# A nanobody interface with the toxin RelE

The target was the addiction module toxin RelE from Bacteroidota.

Target sequence: MKYTIKPLSQFMKAAKRLKKRYASFVEDYERLLDSLEANPALGTSLGNNMRKIRMGVVSKGKGKRGGLRVVTYTIIVAIEETHIYLVYIYDKSDQNNVTEAELKEILKRNNLL

Starting nanobody, numbered sequentially rather than by an antibody scheme: EVQLVESGGGLVQPGGSLRLSCAASGFTFSDYPMGWFRQAPGQEREFVAWISSRSGYTYYSDSAKGRFTISRDNAKNTVYLQMNSLKPEDTGVYFCAKANRDRGGITFYFSWGQGTQVTVSS

This is the structural model for those sequences.
Amino acid sequence: MKYTIKPLSQFMKAAKRLKKRYASFVEDYERLLDSLEANPALGTSLGNNMRKIRMGVVSKGKGKRGGLRVVTYTIIVAIEETHIYLVYIYDKSDQNNVTEAELKEILKRNNLL
Amino acid sequence: EVQLVESGGGLVQPGGSLRLSCAASGFTFSDYPMGWFRQAPGQEREFVAWISSRSGYTYYSDSAKGRFTISRDNAKNTVYLQMNSLKPEDTGVYFCAKANRDRGGITFYFSWGQGTQVTVSS
Repeated sequence: MKYTIKPLSQFMKAAKRLKKRYASFVEDYERLLDSLEANPALGTSLGNNMRKIRMGVVSKGKGKRGGLRVVTYTIIVAIEETHIYLVYIYDKSDQNNVTEAELKEILKRNNLL
Repeated sequence: EVQLVESGGGLVQPGGSLRLSCAASGFTFSDYPMGWFRQAPGQEREFVAWISSRSGYTYYSDSAKGRFTISRDNAKNTVYLQMNSLKPEDTGVYFCAKANRDRGGITFYFSWGQGTQVTVSS
């Protein structure tokens, strides 16, 4: 099985803002990619082939609540080929959750629904 | 040619311990992340533990956290899995894995060993 991680446009836009906010973000993102490589099924299922992953932020400091959340969408696109789309990323300090409707809209904008 | 040879499996009682080894050859060992997966009969192969080459960070499945420890010895081209407090649900074939990455993107696939059987039974 070959896996390809593909960041979507809305994920990239949100990640750019978080990179400006957190000095450690690039290293934290590399650790997220390592975690997905280790376990392509990482995270808690949200249904509809979507999962939610906790992503730690070193520069957010000790005792900070939550950290970041990453939403993935995983589909088999061919025999022996699976895409893991990075759909959205958010800071728990900015919002507690993301709705199914918001996630589906992102997927539709990227021609995945 | 990439070769991964697992050893150290066996029959053990619940609560027991085993140490798995994976001898690696055919690549620059220290440049690649390595890990362990397991497969029970009729189940999909599942993640157990992972050790990065770049950062040295380790990653564990929820079922392995606190009981299993992954380590590597770059001088011996060997990755280890110390398994403590073993339970019947840990039974399965344990596979050593090497990650491979494509330069054009975040595309990856695994090279696998042949596996070693772990059986946890009274």

Nothing was measured at the bench; all structures and effects on binding were computed predictions.

## CDR2 and the target helix

The first variant carried Tyr57Asp in the binder's CDR2, where the tyrosine had rested against Arg31 of a target helix. Relative to the starting sequence, which served as the initial working design, predicted affinity was lowered. The variant could not be placed reliably on the target and was dropped. Aspartate can pair with arginine, but it was probably too short to replace a broad ring lying along that side chain.

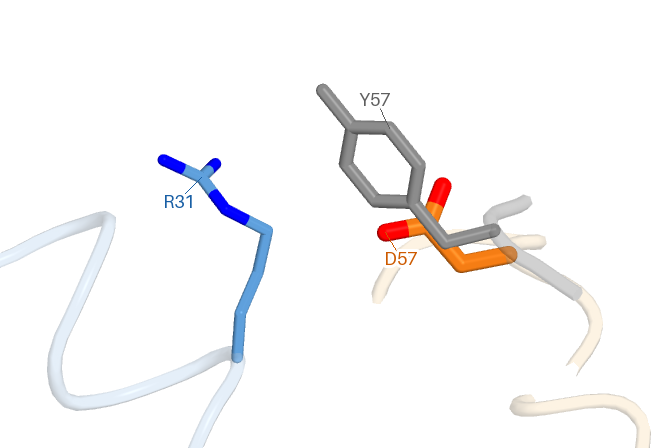
Tyr57Asp beside target Arg31, with the old side chain in gray, the new one in orange and target residues in blue. Dashes in these pictures mark polar contacts in a single prediction; the text follows the consensus of the predictions, so the two can differ.

Arg54Leu replaced a CDR2 arginine that only grazed target Asp34. With this substitution, affinity was expected to stay about where it was. The leucine made no lasting contact with the target, suggesting that the arginine had contributed little despite the opposite charge nearby. The working design kept Arg54.

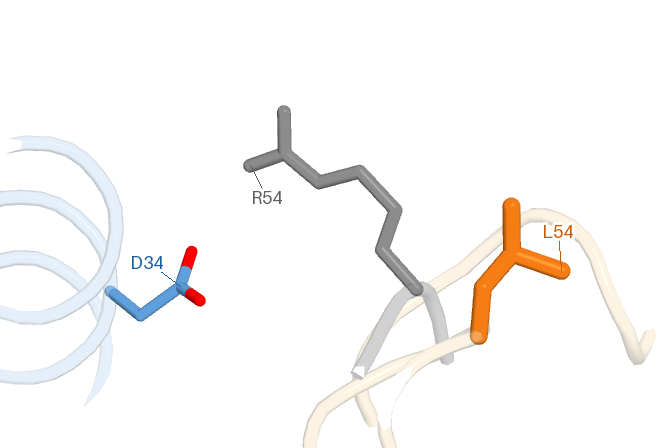
Arg54Leu near target Asp34.

## CDR3 around target Glu37

Phe110Tyr added a hydroxyl to a CDR3 ring that had only brushed target Glu37. Once it was introduced, the modelled binding was far tighter. Tyr110 formed a hydrogen bond to the backbone of Glu37 and packed against target Pro40. Backbone carbonyls near the end of a helix often lack a partner within it, so the hydroxyl plausibly found a free acceptor and anchored the ring. This variant became the working design.

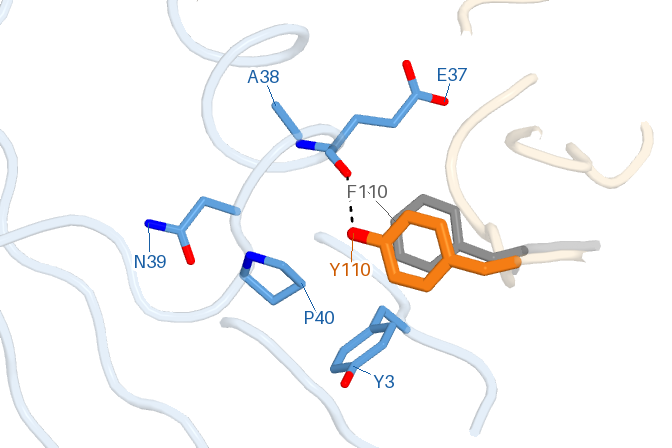
Phe110Tyr with target Tyr3 and Glu37 through Pro40.

Tyr110Val exchanged that tyrosine, with its hold on target Glu37 and Pro40, for a small branched residue. The predicted verdict was a far worse binder. No dependable binding geometry emerged, and Tyr110 stayed. Valine has no hydroxyl and presumably also lacked the reach to cover the proline.

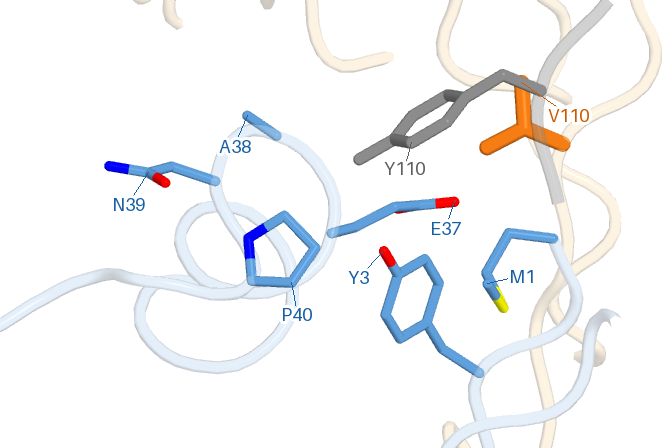
Tyr110Val with target Met1, Tyr3 and Glu37 through Pro40.

Ala99Arg placed a long, positive side chain in CDR3 where a methyl group had touched target Glu37. The prediction was that it weakened binding, and it was not kept. Arg99 formed a salt bridge with Glu37, and binder Tyr110 gained a hydrogen bond to the backbone of target Ala38. However, binder Trp50 and Tyr57 lost their packing on Glu37 and Arg31, respectively, and binder Ile106 lost its backbone hydrogen bond with target Ile5. Accommodating the new charge pair apparently cost more than it returned.

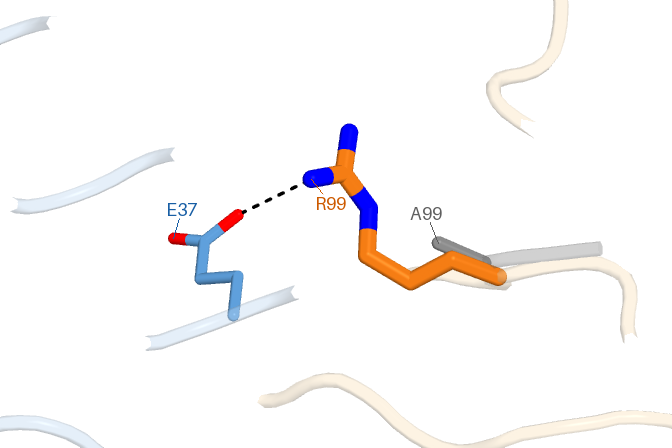
Ala99Arg beside target Glu37.

## CDR2 along target Asp34 to Ala38

The next variant, Ser52His, enlarged a CDR2 residue that had no persistent target contact. Compared with the working design, its computed affinity was lower. His52 packed on target Asp34 and binder Arg101 on target Glu37, while binder Tyr59 and Trp50 lost their respective packing on those same residues. The imidazole may have disturbed the neighboring rings, rearranging the interface without improving it. Ser52 was retained.

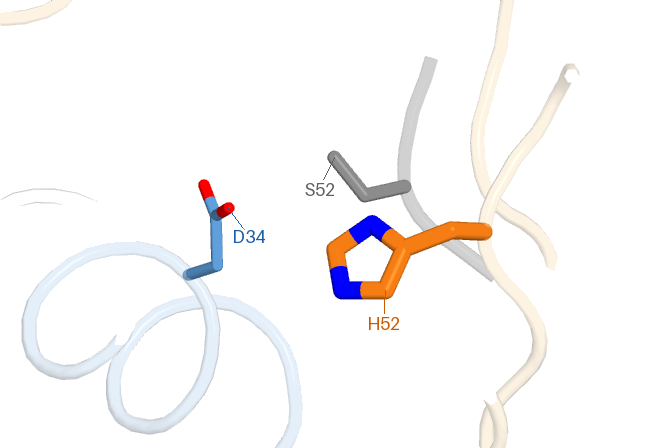
Ser52His beside target Asp34.

Trp50Lys removed the CDR2 indole that lay over target Glu37 and Ala38. With lysine there, affinity was expected to fall sharply. The complex had no well-defined arrangement, and Trp50 was kept. A flexible, charged chain was probably a poor substitute for a flat, largely nonpolar surface, even beside a glutamate.

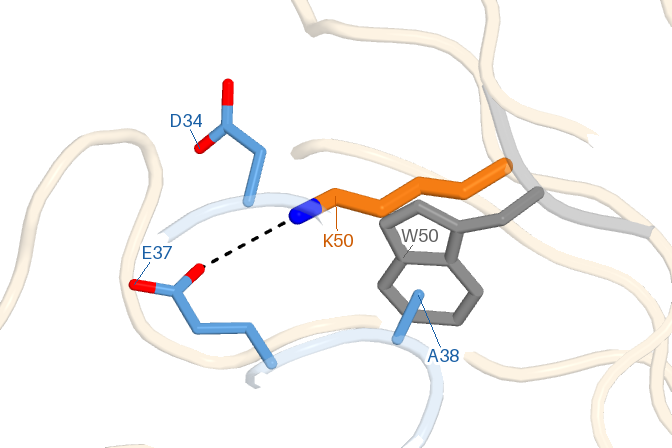
Trp50Lys with target Asp34, Glu37 and Ala38.

Tyr59Lys altered another CDR2 aromatic residue, which had leaned on target Asp34 and Ser35. When the lysine was introduced, predicted binding became much looser. This variant also lacked a reliable placement and was set aside. The tyrosine's fit against the helix seemed to matter more than a possible charge pair with Asp34.

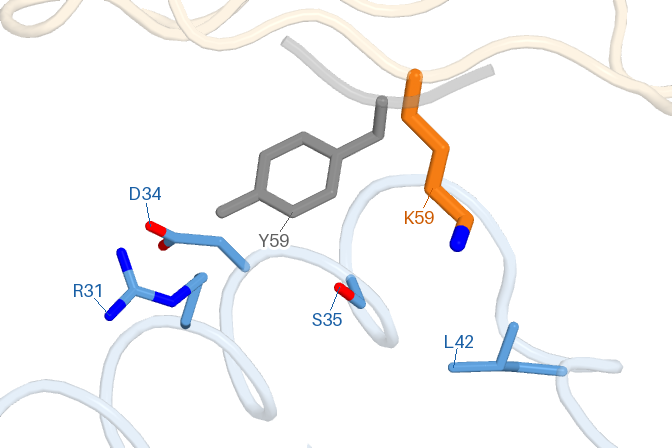
Tyr59Lys with target Arg31, Asp34, Ser35 and Leu42.

## Target Glu37 and the rim of the interface

Ala99Asp put a carboxylate in place of the CDR3 methyl group that touched target Glu37. The result was a far poorer predicted binder, and the alanine stayed. Asp99 still packed against Glu37, but brought like charges together. Nearby packing shifted: binder Trp50 traded Glu37 for target Asp34, binder Tyr59 traded Asp34 for target Ala38, and binder Tyr110 came away from target Pro40. Repulsion between the carboxylates was the likely cause.

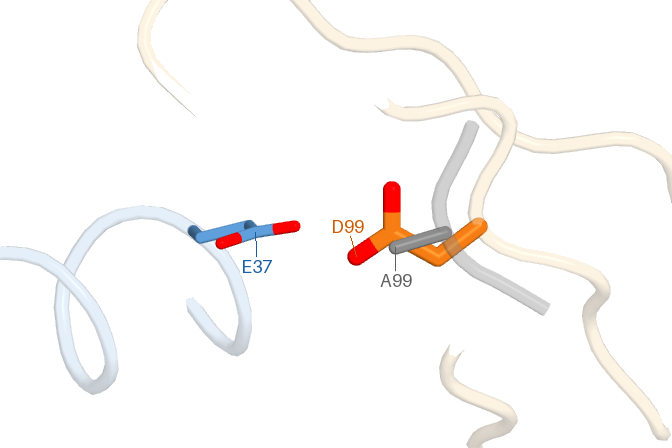
Ala99Asp beside target Glu37.

Gly56Asp gave a side chain to a CDR2 position with no stable contact to the target. The calculation suggested that it strengthened binding, and it joined Tyr110 in the working design. Asp56 made no stable target contact either, while binder Trp50 and Tyr59 lost their packing on target Glu37 and Asp34, respectively. These contacts did not explain the gain, though an effect on loop shape or longer-range electrostatics was possible.

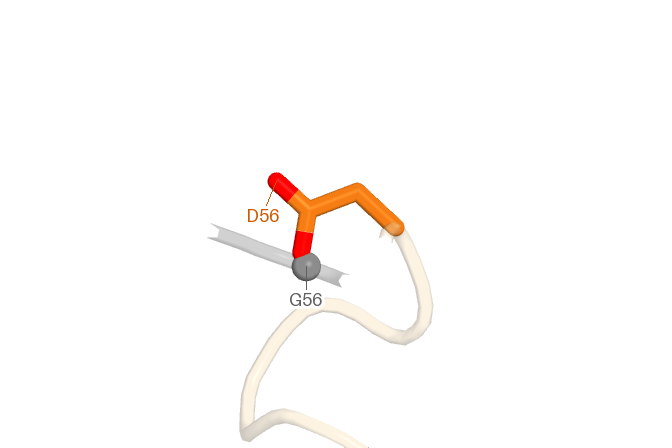
Gly56Asp, with no target residue near enough to be drawn.

## CDR3 between the target strand and helix

Phe108Lys changed a CDR3 residue whose backbone hydrogen-bonded to that of target Tyr3 and whose ring sat among target Tyr3, Ile5, Glu37 and Pro40. Relative to the working design, predicted affinity was greatly reduced. No trustworthy bound structure was found, and Phe108 remained. Lysine could in principle make the same backbone bond, so the loss probably came from replacing a ring with a charge in a largely hydrophobic site.

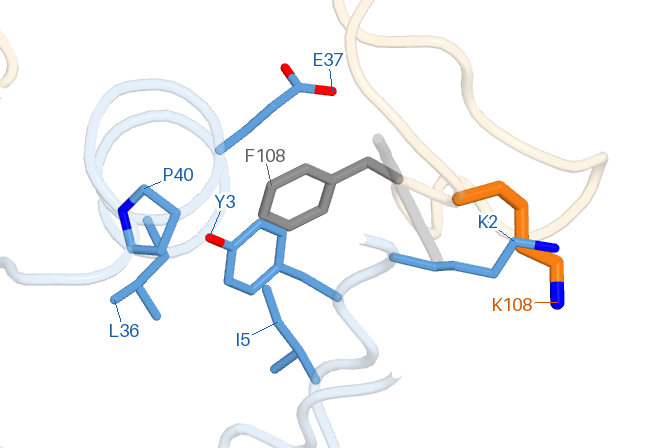
Phe108Lys laid onto the earlier design's pose, with target Lys2, Tyr3, Ile5, Leu36, Glu37 and Pro40.

Arg101His replaced the CDR3 arginine that formed a salt bridge with target Glu37. In this case, affinity was expected to hold roughly steady. His101 hydrogen-bonded to Glu37 and packed against it, which suggested that a well-placed polar partner could stand in for a full charge. The working design kept Arg101.

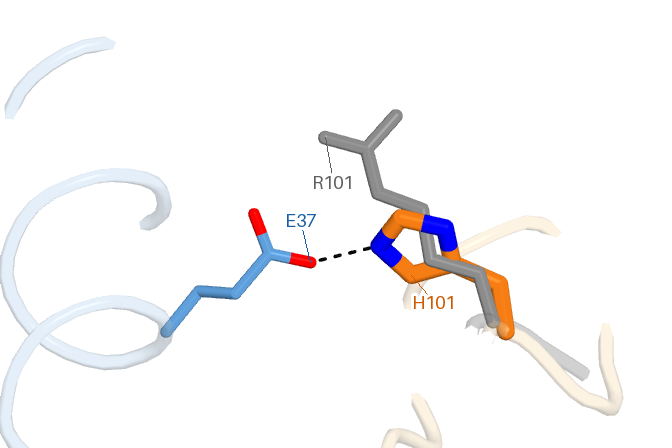
Arg101His beside target Glu37.

Tyr110Phe restored the original CDR3 residue, removing the hydroxyl from a tyrosine that now packed on target Tyr3 and Pro40 and bonded to the Glu37 backbone. When this reversal was made, modelled binding loosened greatly, and the variant's position on the target became uncertain. Because the two residues differ only by the hydroxyl, the result supported the hydrogen bond as the source of tyrosine's advantage. Tyr110 was retained.

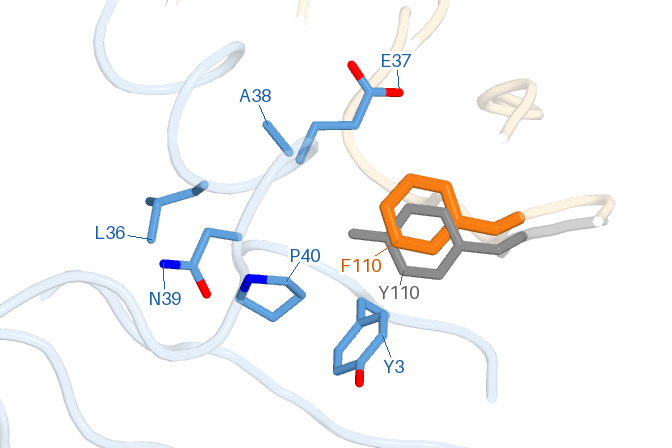
Tyr110Phe with target Tyr3 and Leu36 through Pro40.

Ala99Leu extended the binder's methyl group against target Glu37 into a larger aliphatic side chain. The predicted verdict was a better binder, and Leu99 entered the working design. It packed on Glu37 as alanine had, although binder Tyr110 lost its contact with target Tyr3. Leucine may have covered the glutamate's methylene groups more fully. Taken with the arginine and aspartate variants, this implied room for added bulk but little tolerance for either charge.

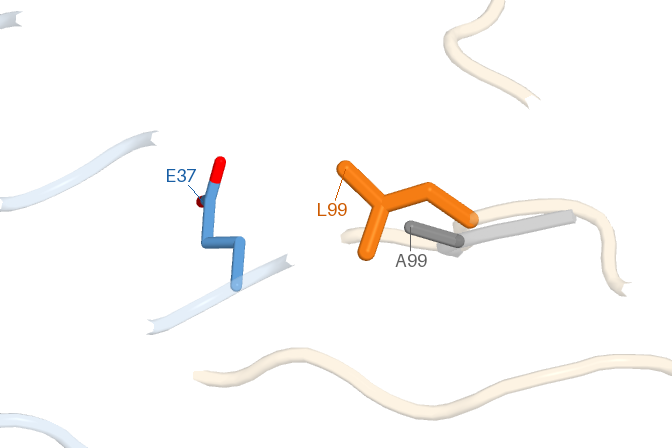
Ala99Leu beside target Glu37.

Tyr110Met substituted a flexible, nonpolar chain for the binder ring that rested on target Pro40 and bonded to the Glu37 backbone. The prediction was that it weakened binding severely, so the tyrosine stayed. Met110 only skimmed target Glu37 and Ala38. Binder Arg101 gained a salt bridge with target Asp34, while binder Asp102 lost one with target Lys2. As with valine and phenylalanine, hydrophobic character alone appeared insufficient.

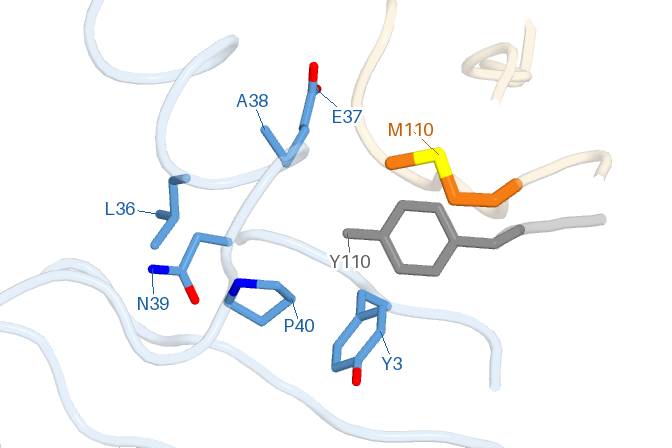
Tyr110Met with target Tyr3 and Leu36 through Pro40.

## Target Ser35 and the N-terminal strand

Tyr59His put a smaller, more polar ring at the CDR2 position that now packed on target Ser35. Against the working design, computed affinity was much lower. His59 hardly reached Ser35, although binder Tyr110 gained a hydrogen bond to the backbone of target Ala38. Together with the lysine variant, this suggested a need for tyrosine's larger aromatic surface, and Tyr59 was kept.

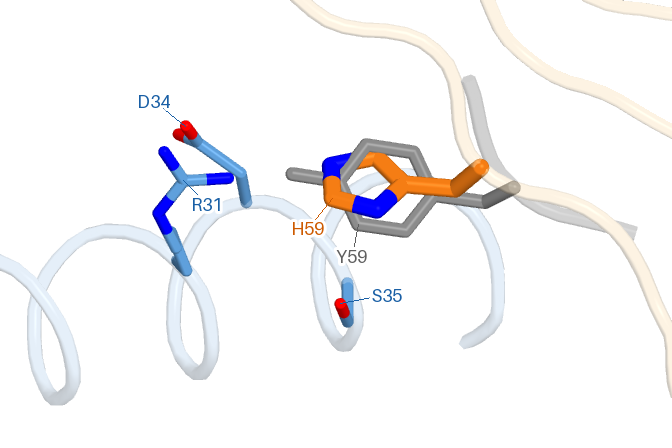
Tyr59His with target Arg31, Asp34 and Ser35.

Thr107Leu replaced a CDR3 threonine that lay against Lys2 and hydrogen-bonded to Thr4 on the target's N-terminal strand. With leucine there, affinity was expected to drop steeply. Leu107 made only glancing contact with target Lys2, Tyr3 and Thr4, and the salt bridge from binder Asp102 to Lys2 disappeared. The missing hydroxyl, the extra bulk or both probably spoiled the close approach to the strand. The substitution was discarded.

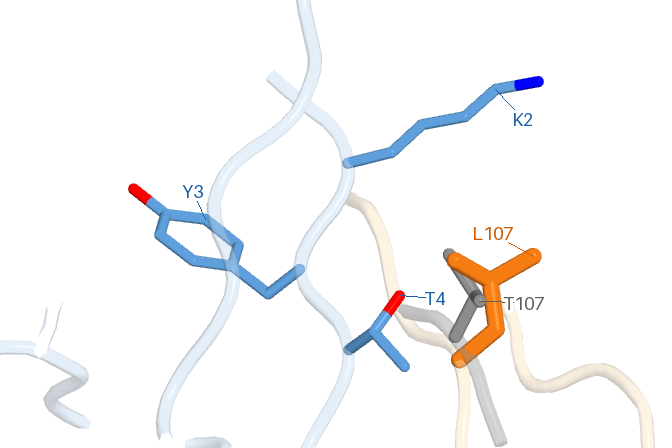
Thr107Leu with target Lys2, Tyr3 and Thr4.

Thr107Ser removed only a methyl group from the same threonine, the partner of target Lys2 and Thr4. When serine was introduced, predicted binding remained about the same. Ser107 preserved both the packing and the hydrogen bond, although binder Tyr109 lost contact with Lys2. A small side chain bearing a hydroxyl thus seemed sufficient. The working design kept Thr107.

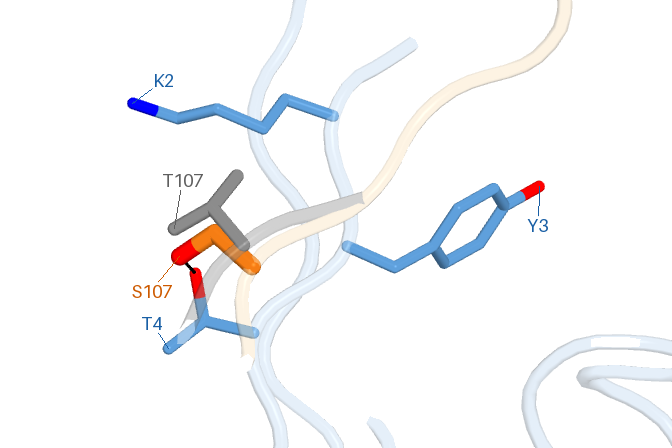
Thr107Ser with target Lys2, Tyr3 and Thr4.

## The interface as a whole

The best design combined Gly56Asp, Ala99Leu and Phe110Tyr. It was predicted to bind far better than the starting nanobody, and its interface was modelled with confidence.

Final sequence: EVQLVESGGGLVQPGGSLRLSCAASGFTFSDYPMGWFRQAPGQEREFVAWISSRSDYTYYSDSAKGRFTISRDNAKNTVYLQMNSLKPEDTGVYFCAKLNRDRGGITFYYSWGQGTQVTVSS

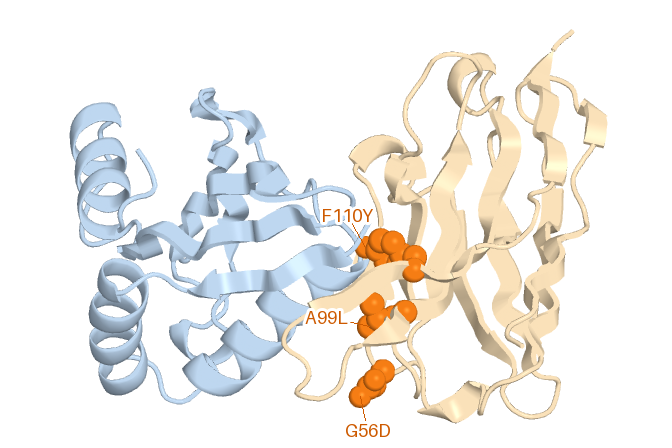
The final complex, with the target in pale blue, the binder in pale orange and the side chains that differ from the start as orange spheres.

The predictions favored a binder whose CDR3 spanned the target's N-terminal strand and the end of the helix around Glu37. Binder Phe108 supplied a hydrophobic ring between the two and paired its backbone with the strand. Position 110 called for tyrosine, with its hydroxyl on the Glu37 backbone and its ring on target Pro40. Position 107 suited a small hydroxyl-bearing residue, either threonine or serine, opposite target Thr4. Glu37 itself was best met by nonpolar leucine at 99 and a polar partner, arginine or histidine, at 101.

Along the helix, the predictions favored the binder's large aromatic residues: Trp50 on target Ala38, Tyr57 packing on and hydrogen-bonding to target Arg31, and Tyr59 on target Ser35. Aspartate was preferred to glycine at binder position 56 for reasons the contacts did not reveal, while position 54 accepted arginine or leucine. Framework Phe47 lay on target Ala38 and Asn39, and binder Asp102 and Tyr109 engaged target Lys2, but these positions were never varied.

The changes predicted to be worth avoiding were replacing the interface rings with charged or smaller side chains, placing either charge at 99, enlarging Ser52 to histidine, and putting nonpolar residues at 107 or 110. On this surface, close packing and well-placed hydrogen bonds were better guides to predicted affinity than the mere presence of an opposite charge nearby.